The target was an Rrf2 family transcriptional regulator from Planctomycetota, possibly a single domain of the full protein. The binder was a 114-residue nanobody, numbered here sequentially along its chain.

Target sequence: MAIIKRETDYAVRALRKLAGADDFVSVSVLAEGEDVPAIFLRKIMQRLNRAGMVQSRQGPFGGYRLNVAPEDITLLDVVETVQGPLVMNECFVEPEVCRRTEFCPVRVRLAELQVELNARLAEVTLGEVFSAEPAGEGAAR

Starting nanobody: DVQLQESGGGLVQAGGSLRLSCAASGSFLDFFIVGWWRQAPGKEREFVARIIRGQKPLLADSVKGRFTISIDSAENTLALQMNRLKPEDTAVYYCFAYEDNDYWGQGTQVTVSS

The two are predicted to dock like this:
Amino acid sequence: MAIIKRETDYAVRALRKLAGADDFVSVSVLAEGEDVPAIFLRKIMQRLNRAGMVQSRQGPFGGYRLNVAPEDITLLDVVETVQGPLVMNECFVEPEVCRRTEFCPVRVRLAELQVELNARLAEVTLGEVFSAEPAGEGAAR
Amino acid sequence: DVQLQESGGGLVQAGGSLRLSCAASGSFLDFFIVGWWRQAPGKEREFVARIIRGQKPLLADSVKGRFTISIDSAENTLALQMNRLKPEDTAVYYCFAYEDNDYWGQGTQVTVSS
Repeated sequence: MAIIKRETDYAVRALRKLAGADDFVSVSVLAEGEDVPAIFLRKIMQRLNRAGMVQSRQGPFGGYRLNVAPEDITLLDVVETVQGPLVMNECFVEPEVCRRTEFCPVRVRLAELQVELNARLAEVTLGEVFSAEPAGEGAAR
Repeated sequence: DVQLQESGGGLVQAGGSLRLSCAASGSFLDFFIVGWWRQAPGKEREFVARIIRGQKPLLADSVKGRFTISIDSAENTLALQMNRLKPEDTAVYYCFAYEDNDYWGQGTQVTVSS
């Protein structure tokens, strides 16, 4: 089971395409070359818009555009915006699964690891991610 | 059921400063996203700044370095400090909050004269 879900991966790839664009990009264009239904990608883009990462424009020449530089967006920002808070243990999400949530030794150790994972994801910007890839890859795909 | 009310708008000369405040009927700490958006005449509403619960603020490129967003938990207000204002910052500014639904304030006019 992957900690980073498929919808987050799609979001990062869409943001990459926007970073390489000069104007608004439609959802259909963002979905080109991706194995993702346009309606699913539209829901992802709505979440990114609500979080202020992208601006939307209505109409036949509308679509999405970045509001912020990739250097100001962290992987943690994208993960939590798209898939919700990262959790390493079901006790954090469904307390009825673990009746010892307050005093569970395993939960305590996993909570410490969760804090460290979040901190590490917050240290990685999309600017760093996009600059590590070959030029033009986001624009072509 | 959630009520948001902006204040602090007005007329200011270019280069000046304004501080917008938003009061809420519920705690700002209970929302996943809180922020500020703006709409100039004839344009679509655009993002200005936001805070996601537990994360650092994010600001639009057009205002980064000039605007600051913060929550005063003691006063339960969301603030937007706007410095070095430009005529293109002229807009109606809206307070925004999201948890399961979008909540918008009525807006406050900011006018920046040259």

The target's site combined helical residues, including Arg50, Ala51, Asp72, Asp77 and Glu80, with neighboring strand and loop residues such as Gly52, Asn67 and Val68. All structures and outcomes came from computation, and none was measured experimentally. Each variant was built on the incumbent, the best design at that point, and compared with it.

## Variant 1: R53S+Q55K

In the binder's CDR2, Arg53 had no steady target contact, while Gln55 packed against target Asp77 and hydrogen-bonded to Glu80. When R53S+Q55K was modeled, the complex was greatly destabilized. No reliable pose emerged, and neither swap could be blamed separately.

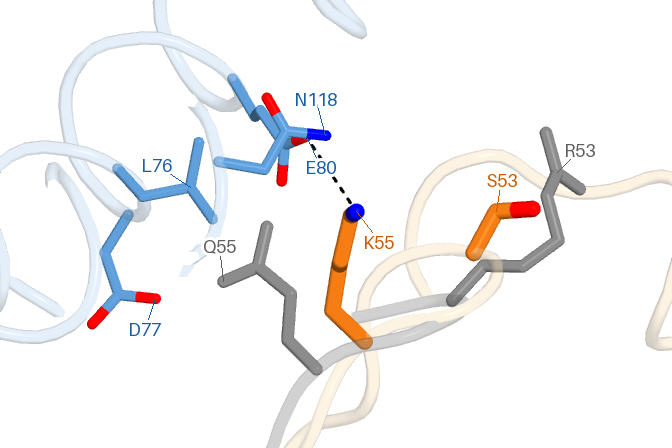
R53S+Q55K near target Leu76, Asp77 and Glu80, with old side chains gray, new ones orange and target residues blue. Only one of the repeated predictions is pictured each time, with dashes for its possible hydrogen bonds; a bond that most other predictions lack is treated as absent in the text.

## Variant 2: R50Y+Q55D

Binder Arg50, in CDR2, hydrogen-bonded to the backbone of target Ala51, and binder Gln55 touched Asp77 and Glu80. R50Y+Q55D sharply weakened predicted binding, leaving the pose uncertain. Losing the arginine's hydrogen bond or placing an aspartate beside acidic residues could each have contributed.

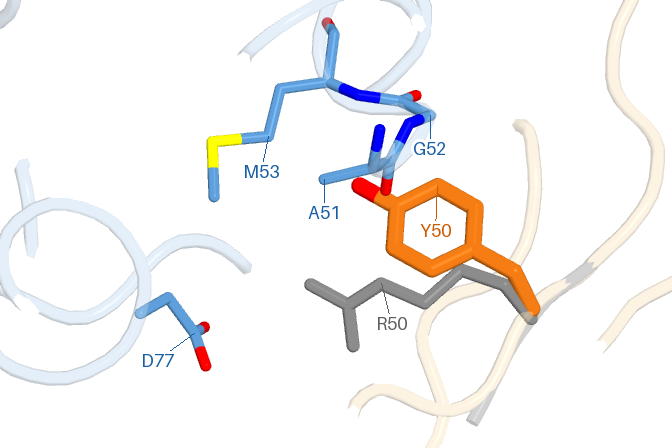
R50Y, laid onto the earlier design's pose, near target Ala51, Gly52, Met53 and Asp77.

## Variant 3: I52L

Binder Ile52, in CDR2, only grazed target Ala51 and Thr81. According to the prediction, the I52L variant bound better than the incumbent, and it was carried forward. Leucine lightly touched Asp77 and Thr81. Its different branching may have fitted more comfortably, though such faint contacts explained little.

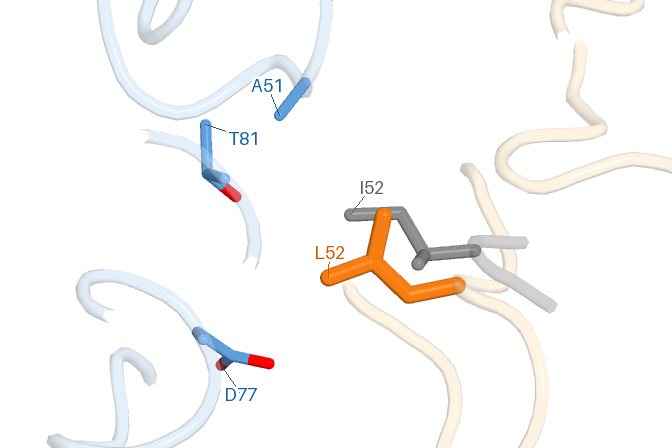
I52L near target Ala51, Asp77 and Thr81.

## Variant 4: L58H

Binder Leu58, in CDR2, rested against target Val68 and Asp72. In the L58H variant, the computed association was much weaker than in the incumbent. The binder had no dependable placement, suggesting that a polar ring substituted poorly for leucine against the valine.

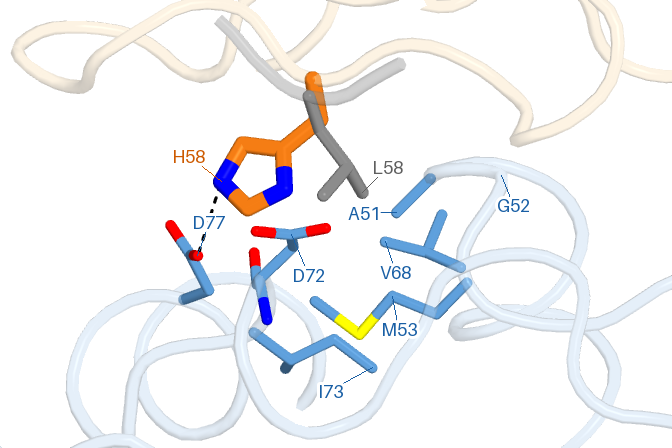
L58H near target Gly52, Met53, Val68 and Asp72.

## Variant 5: D102I

Binder Asp102, in CDR3, formed a salt bridge with target Arg50. In simulations, the D102I variant was predicted to bind far less favorably than the incumbent and found no convincing pose. Isoleucine could not balance the arginine's charge, which probably accounted for the loss.

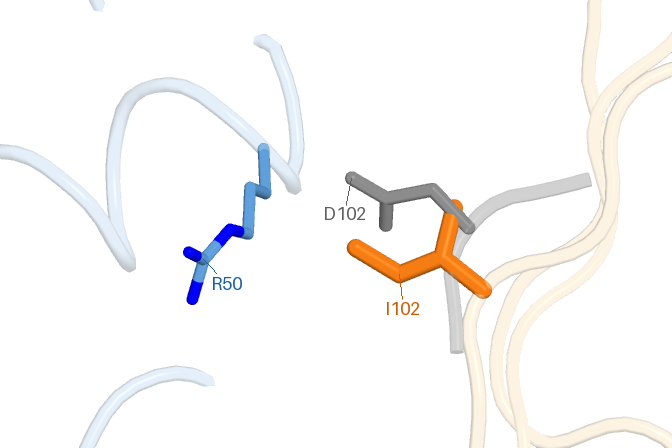
D102I beside target Arg50.

## Variant 6: Q55N

Binder Gln55 now packed against target Leu76 and Asp77 and hydrogen-bonded to Glu80. When Q55N was modeled, the stability of the complex was essentially unaffected, so the incumbent stayed. The shorter amide kept the hydrogen bond but lost the packing, and binder Glu44 came away from target Arg57. Gln55's packing therefore seemed dispensable.

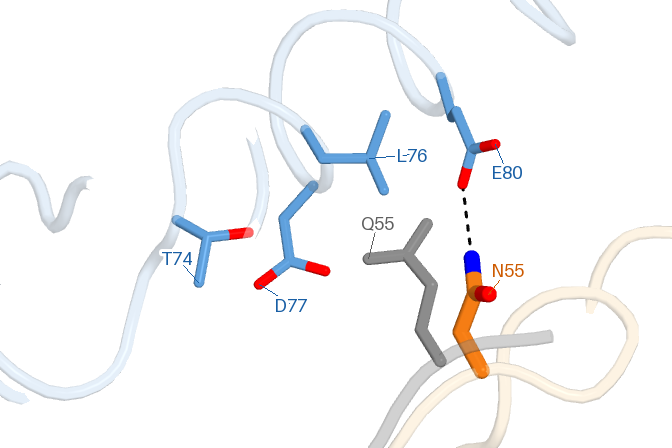
Q55N near target Thr74, Leu76, Asp77 and Glu80.

## Variant 7: R53P

Binder Arg53 only brushed target Glu80 in the incumbent. R53P was predicted to weaken binding severely. Proline made no steady contact. It may have distorted CDR2, or removed a useful positive charge near the acidic helix.

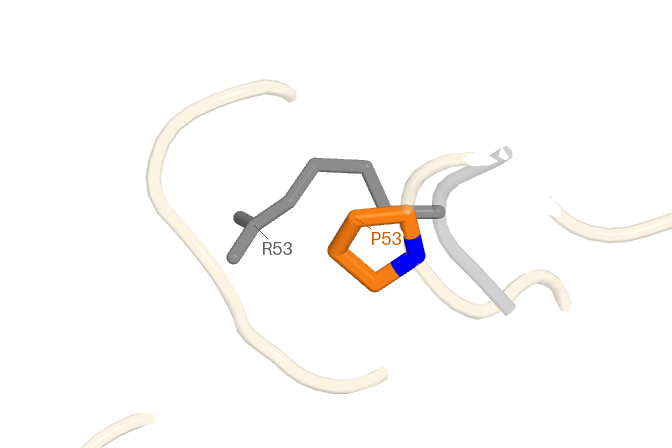
R53P, with no target residue close enough to draw.

## Variant 8: L58F+Y98V

Binder Leu58 lay against target Val68 and Asp72, and Tyr98, in CDR3, against target Arg50. According to the prediction, the L58F+Y98V variant bound far worse than the incumbent. Phe58 retained only Val68, while Val98 touched target Arg47 and Arg50.

Elsewhere, binder Phe32 traded Glu80 for Gly84 and Pro85, Phe47 traded Asn67 for Ala51, and Glu44 left Arg57. The binder appeared to have shifted, but the two swaps' effects could not be separated.

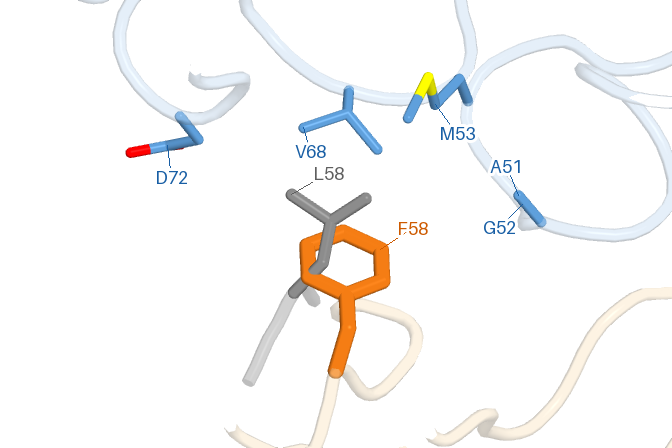
L58F near target Ala51, Met53, Val68 and Asp72.

## Variant 9: L58Y

This swap changed only binder Leu58, the partner of target Val68 and Asp72. In the L58Y variant, the modeled association was far weaker than in the incumbent, with no trustworthy pose. Together with histidine, this suggested that the spot accommodated a branched aliphatic side chain better than a rigid ring.

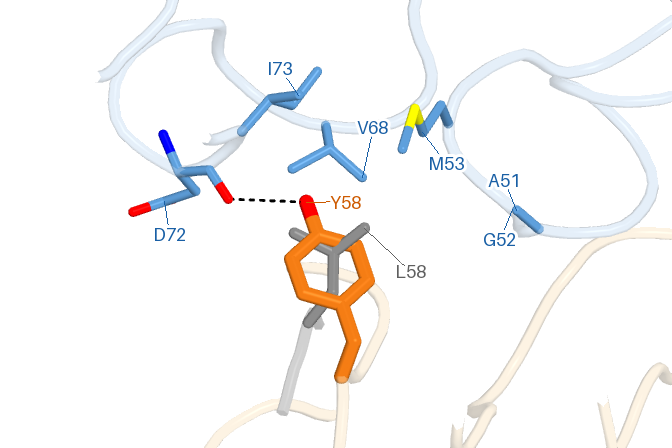
L58Y near target Met53, Val68, Asp72 and Ile73.

## Variant 10: Q55Y

Binder Gln55 still touched target Leu76, Asp77 and Glu80. In simulations, the Q55Y variant was predicted to bind less favorably than the incumbent. Tyrosine kept a hydrogen bond to Glu80 but lost the packing, and a salt bridge between binder Arg50 and target Asp77 disappeared. Asparagine had shed the same packing harmlessly, so the ring's bulk or the broken bridge was the likelier cause.

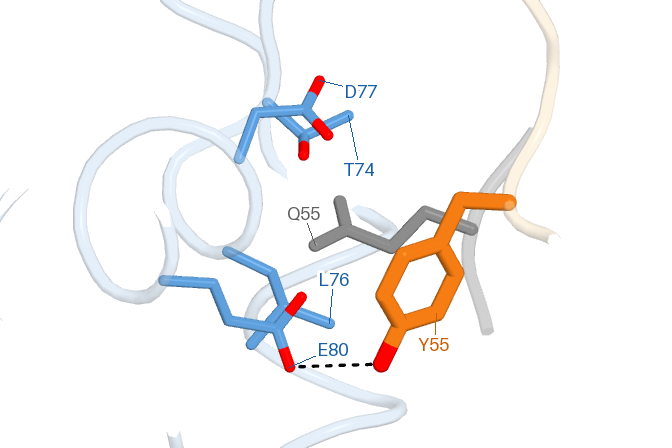
Q55Y near target Thr74, Leu76, Asp77 and Glu80.

## Variant 11: I33Y+L58W

Binder Ile33, in CDR1, packed against target Arg50 and Ala51, and Leu58 against Val68 and Asp72. When I33Y+L58W was modeled, the complex was heavily destabilized and its pose unresolved. Either enlarged side chain could have crowded the interface.

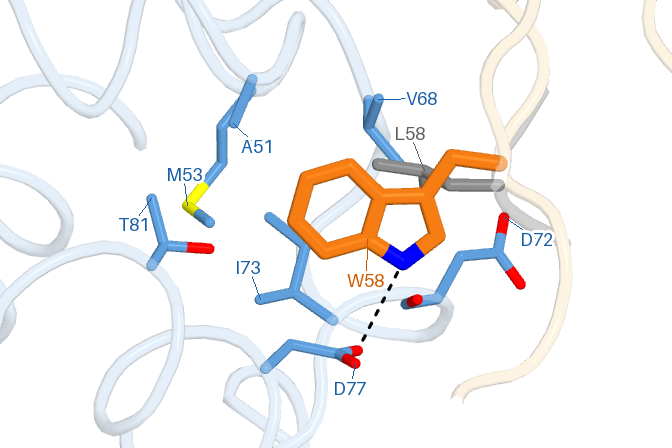
L58W near target Met53, Val68, Asp72 and Asp77.

## Variant 12: F32Y+L59V

Binder Phe32, in CDR1, packed against target Glu80 and Thr81, while Leu59, in CDR2, scarcely reached Val68. F32Y+L59V improved predicted binding, and both swaps joined I52L in the incumbent.

Tyr32 hydrogen-bonded to the backbone of Glu80 and lay against Glu80, Gly84 and Pro85. Val59 remained marginal, and binder Trp37 lost contact with target Asn49. The added hydroxyl offered a plausible explanation, but this pair did not isolate it.

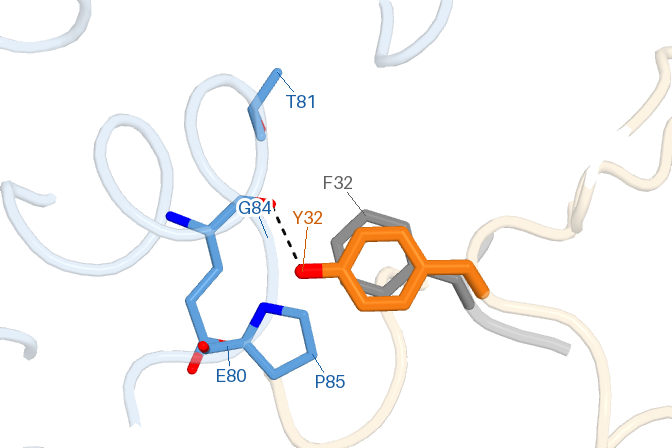
F32Y near target Glu80, Thr81, Gly84 and Pro85.

## Variant 13: I33F

Binder Ile33 sat against target Arg50 and Ala51. According to the prediction, the I33F variant bound much worse than the incumbent. Phenylalanine touched the same residues, so the contacts did not explain the drop. Limited room for a ring was one possibility, also consistent with the earlier Tyr33 variant.

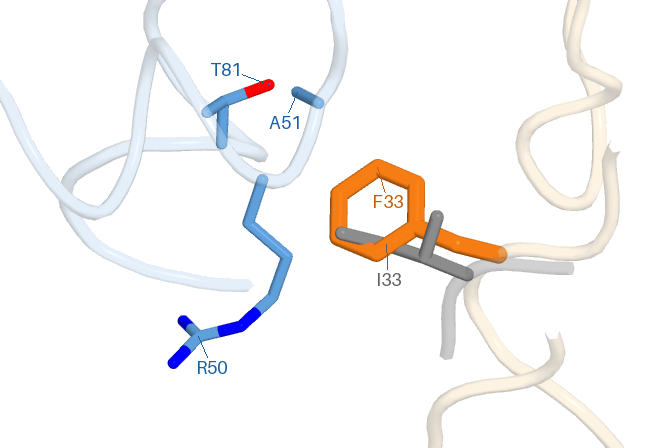
I33F near target Arg50, Ala51 and Thr81.

## Variant 14: Q55N

With Tyr32 and Val59 in place, binder Gln55 packed against target Leu76 and hydrogen-bonded to Glu80. In this Q55N variant, the computed association was stronger than in the incumbent, and the swap was kept.

Asn55 had no steady target contact, but binder Arg53 gained a salt bridge to Glu80 and packing against Glu80 and Pro85. The shorter side chain may have made way for the arginine. Since Q55N had earlier been neutral, its value apparently depended on the surrounding sequence.

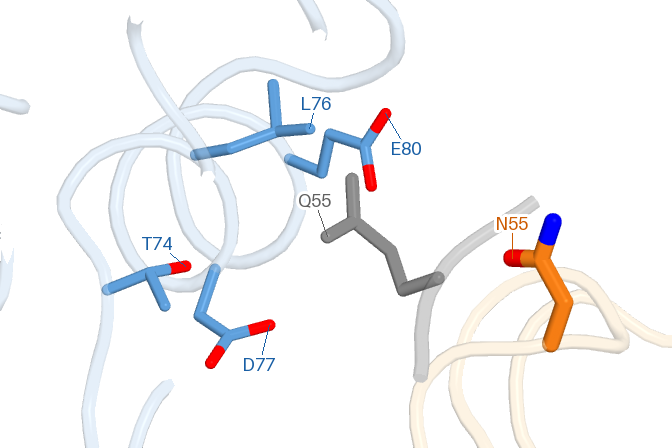
Q55N in the updated binder, near target Thr74, Leu76, Asp77 and Glu80.

## Variant 15: Y32P

Binder Tyr32 hydrogen-bonded to the backbone of target Glu80 and packed against Glu80 and Pro85. In simulations, the Y32P variant was predicted to bind much less favorably than the incumbent.

Proline held no steady contact. Glu80 also lost its salt bridge with binder Arg53 and its packing with Lys56. New packing of binder Arg50 on Ala51 and Leu52 on Asp77 did not compensate. Removing the ring and constraining the backbone probably unsettled the whole patch.

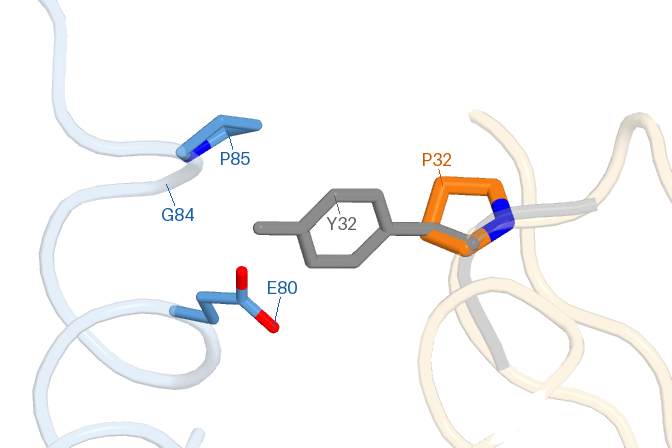
Y32P near target Glu80, Gly84 and Pro85.

## Variant 16: V59L

Binder Val59 only skimmed target Val68, and this swap restored the original leucine. When V59L was modeled, the complex was destabilized, so valine stayed. Leucine's contact was equally faint, but binder Lys56 lost its packing against Leu76 and Glu80 and its salt bridge to Glu80. Valine thus seemed to help indirectly, perhaps by positioning CDR2.

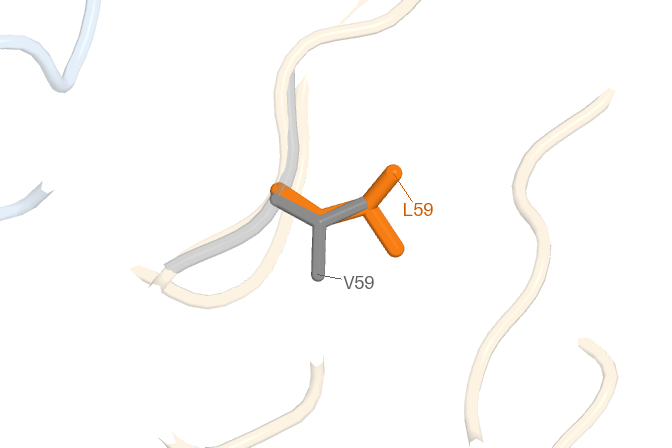
V59L, with no target residue close enough to draw.

## The resulting design

The best design was variant 14, carrying F32Y+I52L+Q55N+L59V. Its predicted binding was far better than the starting nanobody's, and its interface was modeled with confidence.

Final nanobody: DVQLQESGGGLVQAGGSLRLSCAASGSFLDFYIVGWWRQAPGKEREFVARILRGNKPLVADSVKGRFTISIDSAENTLALQMNRLKPEDTAVYYCFAYEDNDYWGQGTQVTVSS

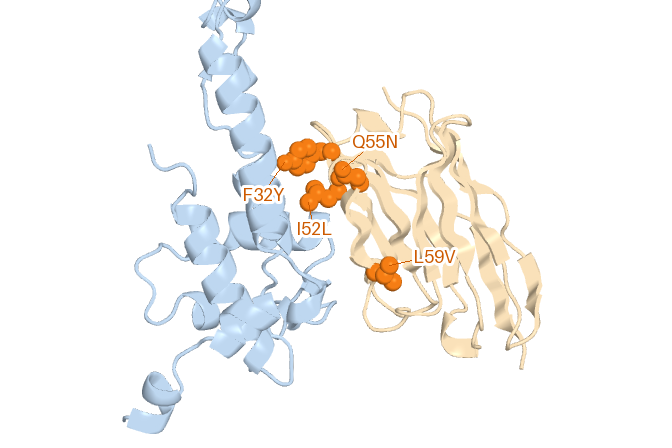
The final complex, with the target pale blue, the binder pale orange and the side chains changed from the start as orange spheres.

## What the predictions favored

Around target Glu80, the predictions favored an aromatic hydrogen-bond donor, binder Tyr32, with positively charged Arg53 and Lys56. Around target Arg50, they favored acidic Asp102 and compact, hydrophobic Ile33, accompanied by Phe96 and Tyr98. Against target Val68 and Asp72, they favored aliphatic Leu58. Leu52, the short amide Asn55 and Val59 helped despite little direct contact.

Other binder contacts were retained without being tested individually. Arg50 hydrogen-bonded to the backbone of target Ala51, Phe47 packed against Gly52 and Asn67, and Arg45 made a backbone hydrogen bond to target Gln55. Asp61 bonded to the backbone at Asn67 and Ala69, despite lying near the like-charged Asp72, which paired with binder Lys64.

The predictions disfavored rings at binder positions 33, 55 and 58, proline at 32 or 53, and a hydrophobic replacement for Asp102.